# Shaping an antibody around a glutamate on a secreted protein

A glutamate sits at the end of a strand, just ahead of a glycine–proline turn, on the secreted protein that is our target. An antibody Fv gathers its loops around this acidic side chain.

Target sequence: MTLPIGSYVVEIRTGRVGTLMGREGPYVQIRPLGGGREWDVEPDGVREATSAERLSAATAHVNARSRGEVP

Starting antibody: VH: EVQLQQSGAELVKAGASVKLSCPASGLSPDQPLSHWVKQRPEQGLEWIGRINTLSGSTKFDPKFQGKATITADTSSNTAYLQLSSLTSEDTAVYYCARLDDDALAYWGQGTTLTVSS VL: DIQMTQSSSSFSVSLGDRVTITCKATEDIRKYLAWYQQKPGSAPRLLISGASTLQTGVPSRFSGSGSGKDYTLSITSLQTEDVATYYCQQTAKNPWTFGGGTKLEIK

In silico complex, binder last:
Amino acid sequence: MTLPIGSYVVEIRTGRVGTLMGREGPYVQIRPLGGGREWDVEPDGVREATSAERLSAATAHVNARSRGEVP
Amino acid sequence: EVQLQQSGAELVKAGASVKLSCPASGLSPDQPLSHWVKQRPEQGLEWIGRINTLSGSTKFDPKFQGKATITADTSSNTAYLQLSSLTSEDTAVYYCARLDDDALAYWGQGTTLTVSS
Amino acid sequence: DIQMTQSSSSFSVSLGDRVTITCKATEDIRKYLAWYQQKPGSAPRLLISGASTLQTGVPSRFSGSGSGKDYTLSITSLQTEDVATYYCQQTAKNPWTFGGGTKLEIK
């Protein structure tokens, strides 16, 4: 998988969406929407997010912000 | 062409702090990971830690937690290593290096730090 | 943490020799291993990544191999410019640890 940094991706096992931040050894680093602590996933466990997945994750983040759970 | 031009040699008193810099040029946006490596006189290489210069995310060898702070300035593509509470054990050459794929492909020339009493 | 051991700290070698430098990890590192060359007064130079991938500009007399915990760097037909210290580094798990180094000296 050779997506550029900044691509929206999904962790296949969990369905968790984020942005690709880098690659380090056997892992890629994914940043949650809205920022925060990155997490590591092996490249085979990650794929490009669909437009629907990006929209759904962005909506969930906006709703969490409206409730004061994230900035 | 990738260039890592480290800041110049430092002579600093024990107990003080120092901040070393590593401005980089010629790297692609896909190469944001900046590493720091220590080498004491006549000794081997020690990995200190690294920063993602785009996100600010850091990882450290536990031996350097509390001693080393790694920061970055994204606009100038510069990584920094700050060392605190200096002792003679901190006298060393400090290298910055940039990751390409899964290894440190690009190295700065090293900054010599000498800690005096 | 993964410890990396290079069993020999130095070798006395002759020009034209085949030299083999070994590196052992305390855990399986899945070929996430790099080899570096360092000459006095200079920064390390990456020779091999991924255990066996020769870097651009590195002479073909250098090669790397290994898997699991055991890795080797080979130099065939040793040249004078190959006199240096060689380090392995695992890049599988933070912290990214180096071996202690192996210095080559001409007899």
């Amino acid at each position: 998988m050779t997506l550029p940094i900044g691509s929206y991706v999904v962790e296949i096992r969990t369905g968790r969406v984020g942005t690709l931040m880098g690659r380090e050894g056997p892992y890629v680093q994914i940043r949650p929407l809205g920022g925060g602590r990155e997490w590591d996933v092996e490249p085979d466990g990650v794929r490009e997010a669909t437009s629907a997945e990006r929209l759904s994750a962005a909506t969930a983040h906006v709703n969490a912000r409206s409730r004061g759970e994230v900035p | 062409e990738v260039q890592l031009q480290q800041s110049g040699a430092e002579l600093v008193k024990a107990g003080a702090s120092v901040k070393l810099s590593c401005p980089a040029s010629g790297l692609s946006p896909d190469q944001p990971l900046s590493h720091w490596v220590k080498q004491r006189p006549e000794q081997g290489l020690e990995w200190i830690g690294r920063i993602n210069t785009l996100s600010g995310s850091t990882k450290f060898d536990p031996k350097f937690q509390g001693k080393a702070t790694i920061t970055a300035d994204t606009s100038s593509n510069t990584a920094y290593l700050q060392l605190s509470s200096l002792t003679s054990e901190d006298t060393a050459v400090y290298y910055c290096a940039r990751l390409d794929d899964d290894a440190l492909a690009y190295w700065g020339q090293g900054t010599t730090l000498t800690v005096s009493s | 943490d993964i410890q990396m051991t290079q069993s020999s700290s130095s070798f006395s070698v002759s020009l034209g020799d085949r030299v083999t430098i070994t590196c052992k990890a305390t855990e399986d590192i899945r070929k996430y291993l790099a080899w570096y060359q360092q000459k006095p007064g200079s920064a390390p130079r990456l020779l091999i990544s991924g255990a066996s991938t020769l870097q651009t500009g590195v002479p073909s007399r250098f090669s790397g191999s290994g898997s699991g915990k055991d890795y080797t760097l080979s130099i065939t037909s040793l040249q004078t410019e190959d006199v240096a210290t060689y380090y392995c580094q695992q890049t599988a798990k933070n912290p990214w640890t180096f071996g202690g180094g192996t210095k080559l000296e001409i007899k």

Numbering runs sequentially along each chain. Antibody residues are marked VH or VL, and each candidate is made from, and compared with, the best design so far, called the template. All structures here are modeled, so every effect on binding is a prediction, not a measurement.

At the start, the target's Glu24 forms salt bridges with VH Arg50 and Lys59, while VH Leu33, VH Leu99 and VL Trp96 lie against it. VL Tyr32 covers the target's Gly25–Pro26 turn.

## What does VH proline 32 to phenylalanine do?

Predicted binding stays about the same. In CDR-H1, the aromatic ring rests on the target's Ile5 just as proline does, suggesting that either nonpolar side chain serves. Polar contacts shift elsewhere without net benefit, and proline stays.

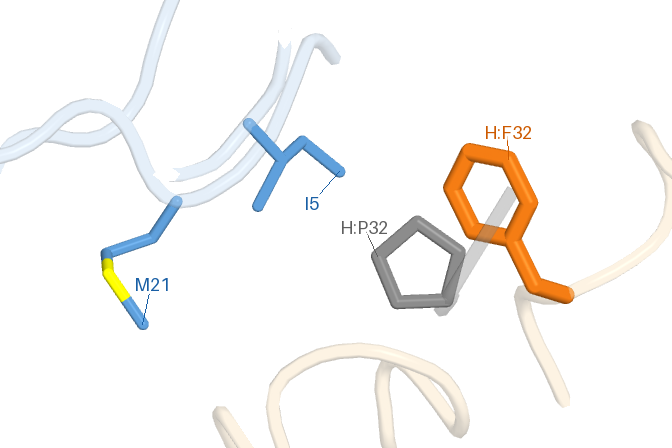
VH proline 32 to phenylalanine near target Ile5 and Met21, with the old side chain gray, the new one orange and target residues blue. Each close-up shows one of several predicted models, with close polar atoms joined by dashes; some don't hold up in repeat predictions, and the text doesn't count them.

## What about VH serine 55 to asparagine with VL arginine 30 to leucine?

This candidate is predicted to bind more weakly. In the template, VH Ser55 hydrogen-bonds to the target's Glu38, and VL Arg30 pairs with its Glu42. The candidate has no reliable modeled placement, so its contacts cannot apportion the loss. Both mutations are dropped.

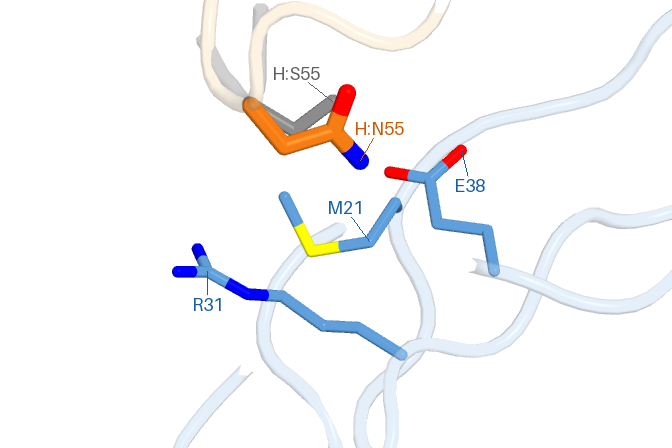
VH serine 55 to asparagine, laid onto the template's pose, near target Met21, Arg31 and Glu38.

## Does VL threonine 91 to valine matter?

The prediction hardly moves. These similarly sized residues in CDR-L3 both merely graze the target's Gly25 and Pro26, so the hydroxyl seems to contribute little. The template is unchanged.

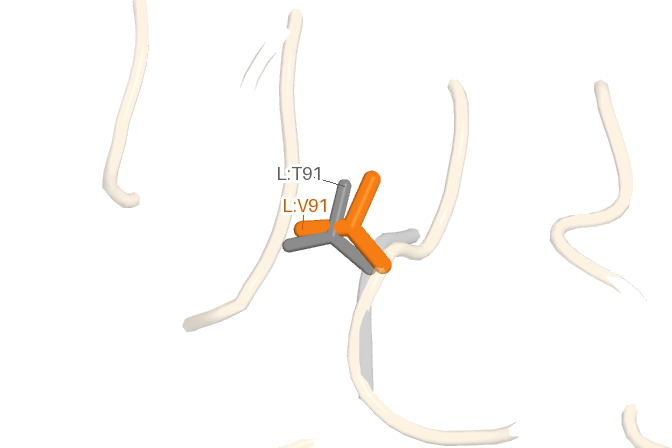
VL threonine 91 to valine, with no target residue close enough to draw.

## How does VL threonine 91 to tyrosine fare?

It is a better predicted binder and becomes the template. The contacts do not explain why: tyrosine still only skims the target's turn, while VH Asp30 loses a hydrogen bond to the target's Ile5 backbone and VH Leu99 leaves Glu24. The large ring may support neighboring antibody loops.

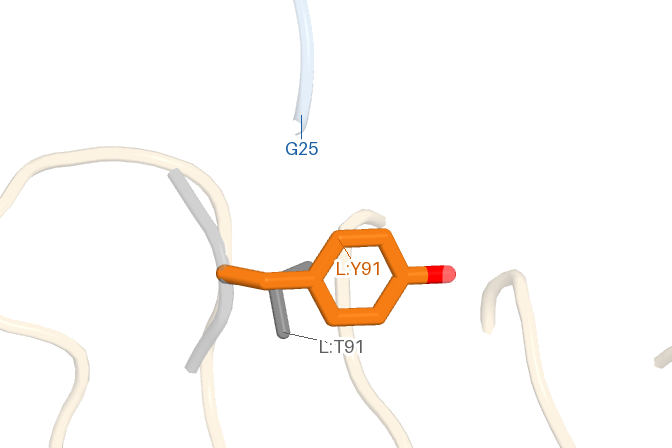
VL threonine 91 to tyrosine beside target Gly25.

## What comes of VL arginine 30 to lysine with VL tryptophan 96 to tyrosine?

Predicted binding is far weaker, and the pair is discarded. Lysine keeps the charge that suits the target's Glu42 but has less reach, while tyrosine offers Glu24 a smaller ring than tryptophan. Either could matter, and the modeled arrangement is too uncertain to say which.

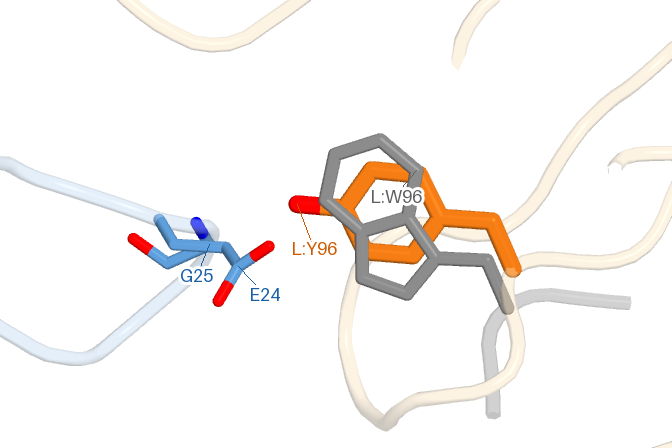
VL tryptophan 96 to tyrosine near target Glu24 and Gly25.

## What happens with VH asparagine 52 to threonine?

The candidate is a much poorer predicted binder. Asparagine in CDR-H2 hydrogen-bonds to the backbone of the target's Met21. Threonine loses that bond and leans on Glu38 instead, probably because its short, branched side chain cannot reach the strand. New packing between VH Leu54 and the target's Met21 does not compensate, so asparagine stays.

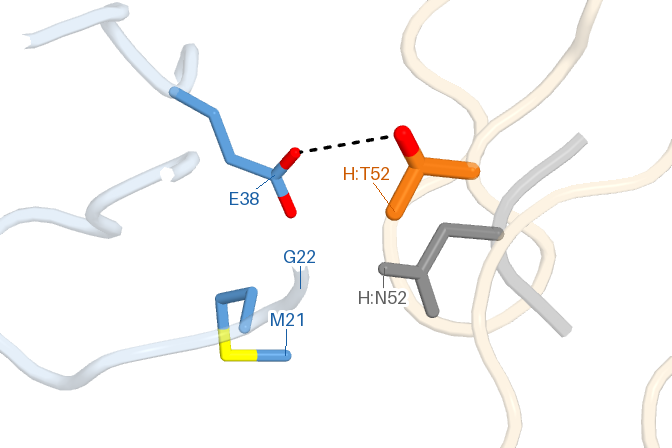
VH asparagine 52 to threonine among target Met21, Gly22 and Glu38.

## Where does VH leucine 33 to histidine lead?

This candidate is predicted to bind more tightly and takes over as the template. Both CDR-H1 residues lie against the target's Glu24, although VL Trp96 now loses its contact there. No new hydrogen bond appears, but a flat, polar ring plausibly makes a better neighbor for a carboxylate than leucine does.

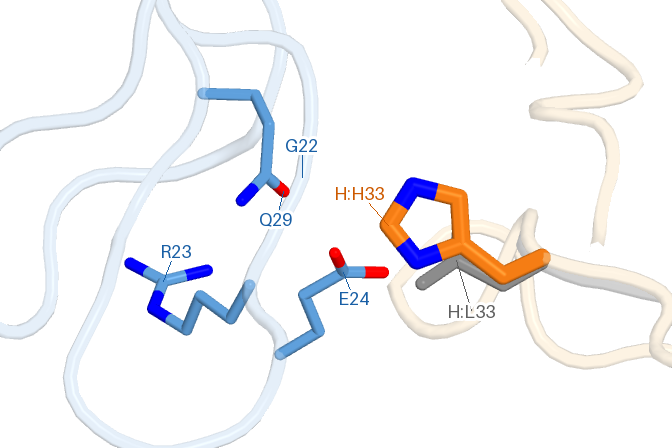
VH leucine 33 to histidine near target Gly22, Arg23, Glu24 and Gln29.

## What is the effect of VL tyrosine 91 to aspartate?

Predicted binding weakens, so tyrosine remains. Aspartate likewise only brushes the target's turn, but VH Leu99 replaces VH His33 against Glu24. Losing the ring may unsettle these loops, and a negative charge may be unwelcome near an acidic site.

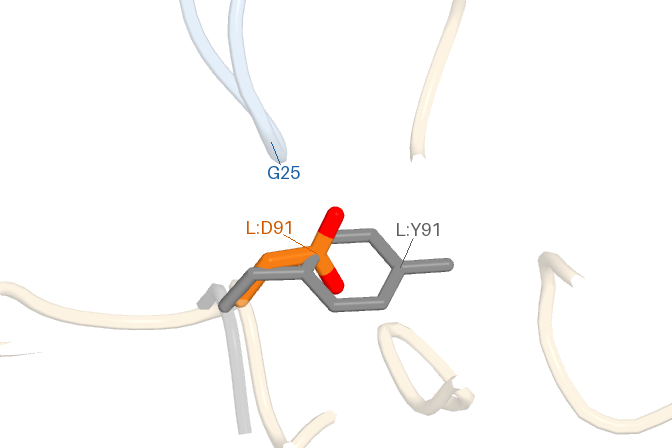
VL tyrosine 91 to aspartate beside target Gly25.

## How does VL tyrosine 32 to isoleucine turn out?

It is predicted to bind far more weakly and is set aside. Tyrosine in CDR-L1 spans the target's Gly25 and Pro26, whereas isoleucine reaches only Pro26, and VL Arg30 slips off that proline too. A broad ring seems to cover the turn in a way a branched side chain cannot.

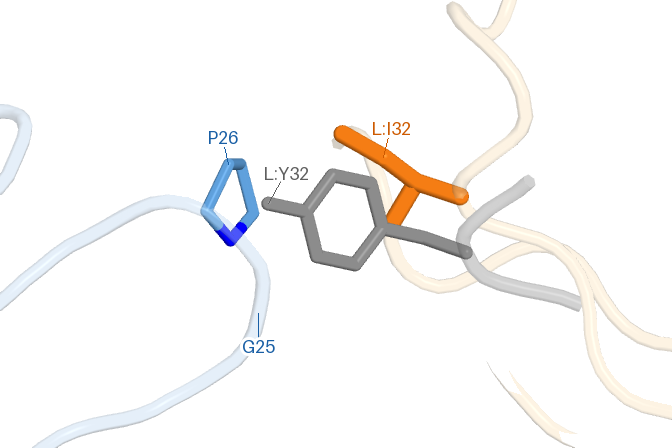
VL tyrosine 32 to isoleucine at target Gly25 and Pro26.

## What does VL arginine 30 to leucine do alone?

The result is a poorer predicted binder. Arginine lies along the target's Pro26 and ends in a salt bridge with Glu42, while leucine makes no lasting contact. Length and positive charge both appear useful here, and this mutation may have contributed to the earlier loss alongside VH Asn55. Arginine stays.

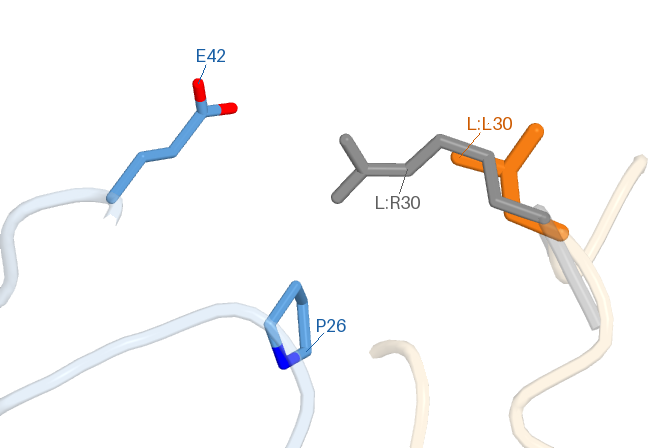
VL arginine 30 to leucine near target Pro26 and Glu42.

## What about VL tyrosine 32 to proline?

This candidate is predicted to bind much more weakly and is not kept. No dependable complex emerges. Proline removes the ring that covers the target's turn and restricts the backbone, which may also distort CDR-L1.

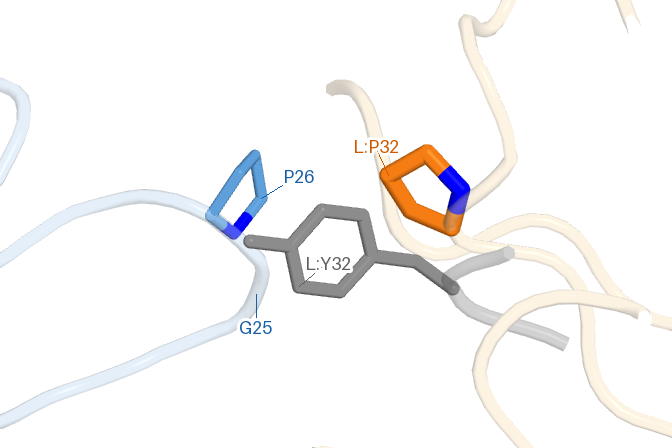
VL tyrosine 32 to proline at target Gly25 and Pro26.

## How do VL tyrosine 91 to aspartate and VL alanine 92 to valine combine?

They make a far poorer predicted binder, and neither is retained. Valine presses on the target's Pro26, which alanine only grazes, and VH His33 again leaves Glu24. The drop exceeds that of aspartate alone, suggesting that valine adds a cost in this pairing despite its new contact.

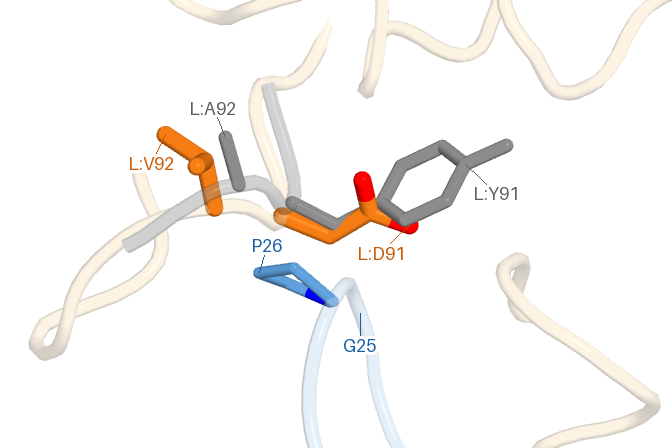
VL tyrosine 91 to aspartate and VL alanine 92 to valine near target Gly25 and Pro26.

## What follows from VH lysine 59 to tyrosine with VL tyrosine 32 to methionine?

Predicted binding falls steeply, and the template stands. The pair removes both a charge that bridges the target's Glu24 and Asp40 and the ring over its turn. That fits the other losses at VL position 32, but the candidate's placement is uncertain and neither mutation is tested alone.

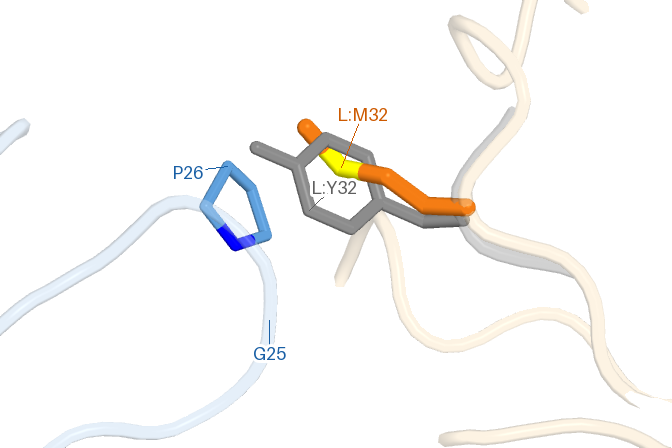
VL tyrosine 32 to methionine, laid onto the template's pose, at target Gly25 and Pro26.

## What do VH serine 55 to glycine and VH leucine 99 to tyrosine bring?

The candidate is predicted to bind more tightly, and both mutations enter the template. In CDR-H3, leucine only skims the target's Arg23, whereas tyrosine lies against Glu24 and hydrogen-bonds to the Gly25 backbone. Glycine gives up serine's bond to the target's Glu38, though it may let CDR-H2 relax.

Around the target's Glu24, VH His35 adds a hydrogen bond and VL Trp96 returns, while VH Lys59 loses its salt bridge. VH Asp30 also regains its backbone bond. Because the mutations arrive together, neither can take sole credit.

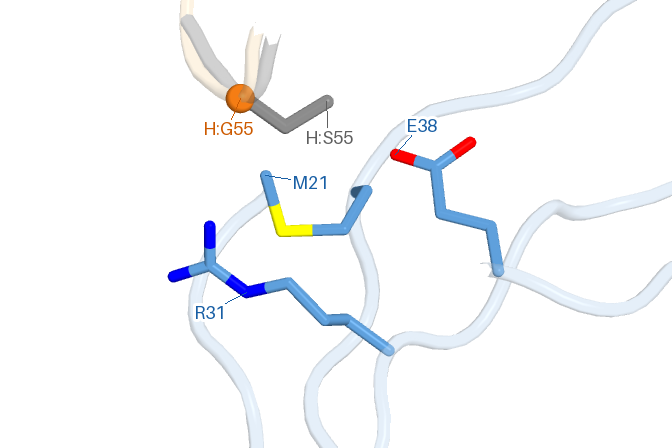
VH serine 55 to glycine near target Met21, Arg31 and Glu38.

## What does VH histidine 33 to leucine show?

The reversal is a poorer predicted binder, so histidine stays. In this template, histidine touches the target's Gly22 as well as Glu24. Leucine keeps only Glu24, and VH Asp30 loses its backbone bond. Histidine is thus favored in two different backgrounds.

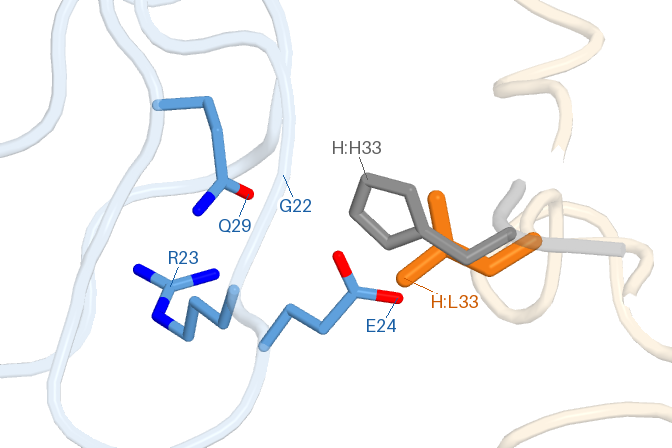
VH histidine 33 to leucine near target Gly22, Arg23, Glu24 and Gln29.

## Do VH serine 57 to alanine and VL alanine 92 to serine make a difference?

Predicted binding is essentially unchanged, and so is the template. VH Ala57 still rests on the target's Glu38 but lacks serine's hydrogen bond. VL Ser92, like alanine, sits at the fringe of the target's Pro26 and Tyr27.

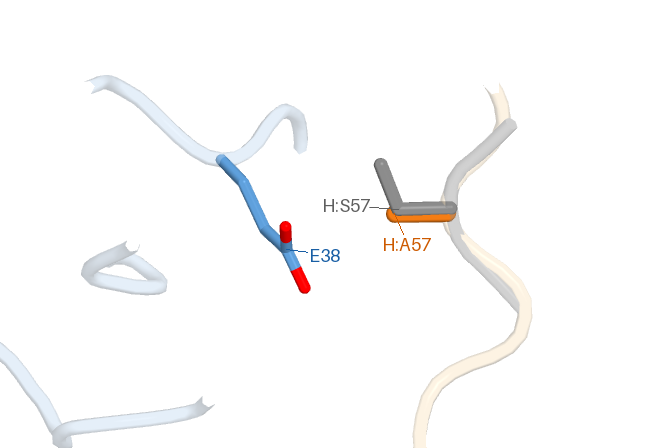
VH serine 57 to alanine beside target Glu38.

## And VH serine 57 to alanine by itself?

Again the prediction is about level, and serine is retained. Packing on the target's Glu38 persists without the hydrogen bond. That bond appears dispensable, perhaps because water can satisfy the glutamate equally well.

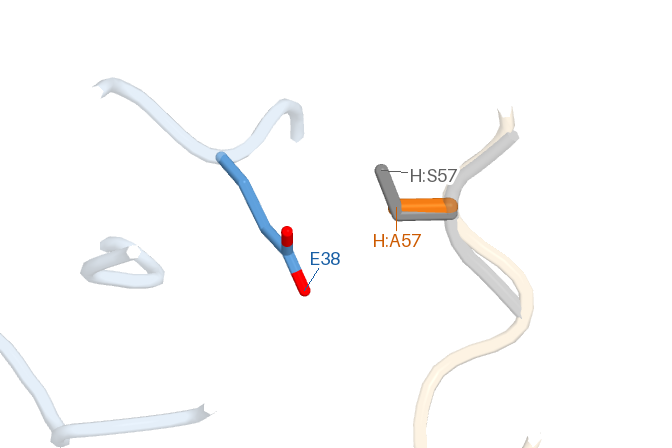
VH serine 57 to alanine, as a single mutation, beside target Glu38.

## How does VH serine 57 to lysine compare?

It is predicted to bind more weakly and is dropped. Lysine touches the target's Glu38 and hydrogen-bonds to its backbone, but forms no salt bridge. Other polar contacts appear, including one from VH Arg50 to that glutamate, while VH Asp30 loses its bond and VL Arg30 leaves the target's Pro26. The long side chain may shift the fit where serine and alanine sit comfortably.

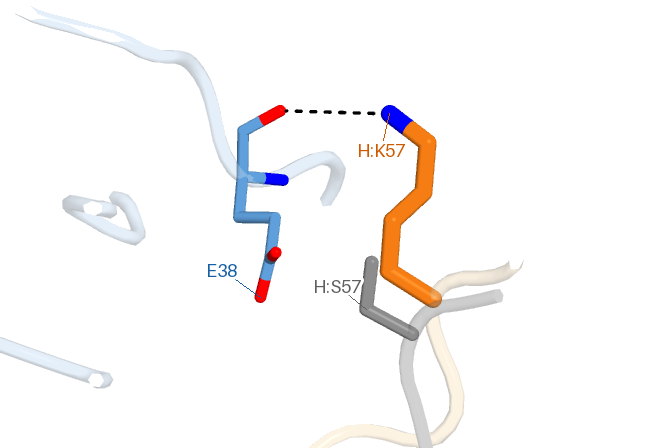
VH serine 57 to lysine beside target Glu38.

## What this target wants from a binder

The best design carries VH His33, Gly55 and Tyr99, plus VL Tyr91. It is predicted to bind far more tightly than the starting antibody, with moderate confidence in the modeled interface.

Final antibody: VH: EVQLQQSGAELVKAGASVKLSCPASGLSPDQPHSHWVKQRPEQGLEWIGRINTLGGSTKFDPKFQGKATITADTSSNTAYLQLSSLTSEDTAVYYCARYDDDALAYWGQGTTLTVSS VL: DIQMTQSSSSFSVSLGDRVTITCKATEDIRKYLAWYQQKPGSAPRLLISGASTLQTGVPSRFSGSGSGKDYTLSITSLQTEDVATYYCQQYAKNPWTFGGGTKLEIK

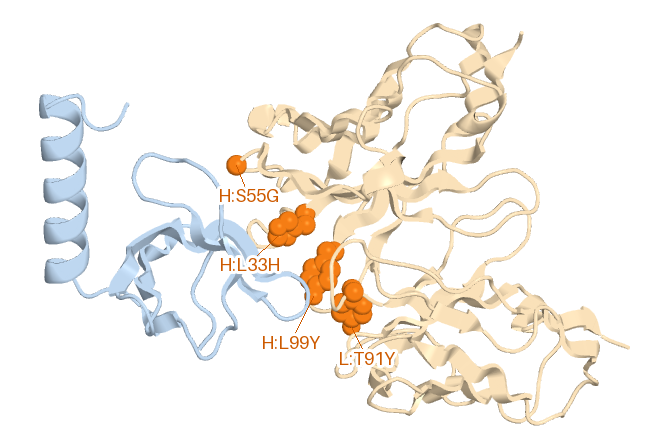
The whole final complex, with the target pale blue, the antibody pale orange and side chains that differ from the start as orange spheres.

The predictions favor surrounding the target's Glu24 with rings and polar partners: VH His33, His35, Arg50 and Tyr99, with VL Trp96. Of these, only His33 is tested on its own. They also favor a broad aromatic ring at VL 32 over the Gly25–Pro26 turn, an asparagine at VH 52 reaching the Met21 backbone, and a long, positive side chain at VL 30 for Glu42. VH Lys59 supplies a similar partner for the target's Asp40. Tyrosine is preferred at VL 91 despite minimal direct contact.

VH 32 tolerates proline or phenylalanine, and VH 57 either serine or alanine. The models argue against losing the ring at VL 32, shortening VH 52 to threonine, or placing leucine at VL 30, aspartate at VL 91 or lysine at VH 57.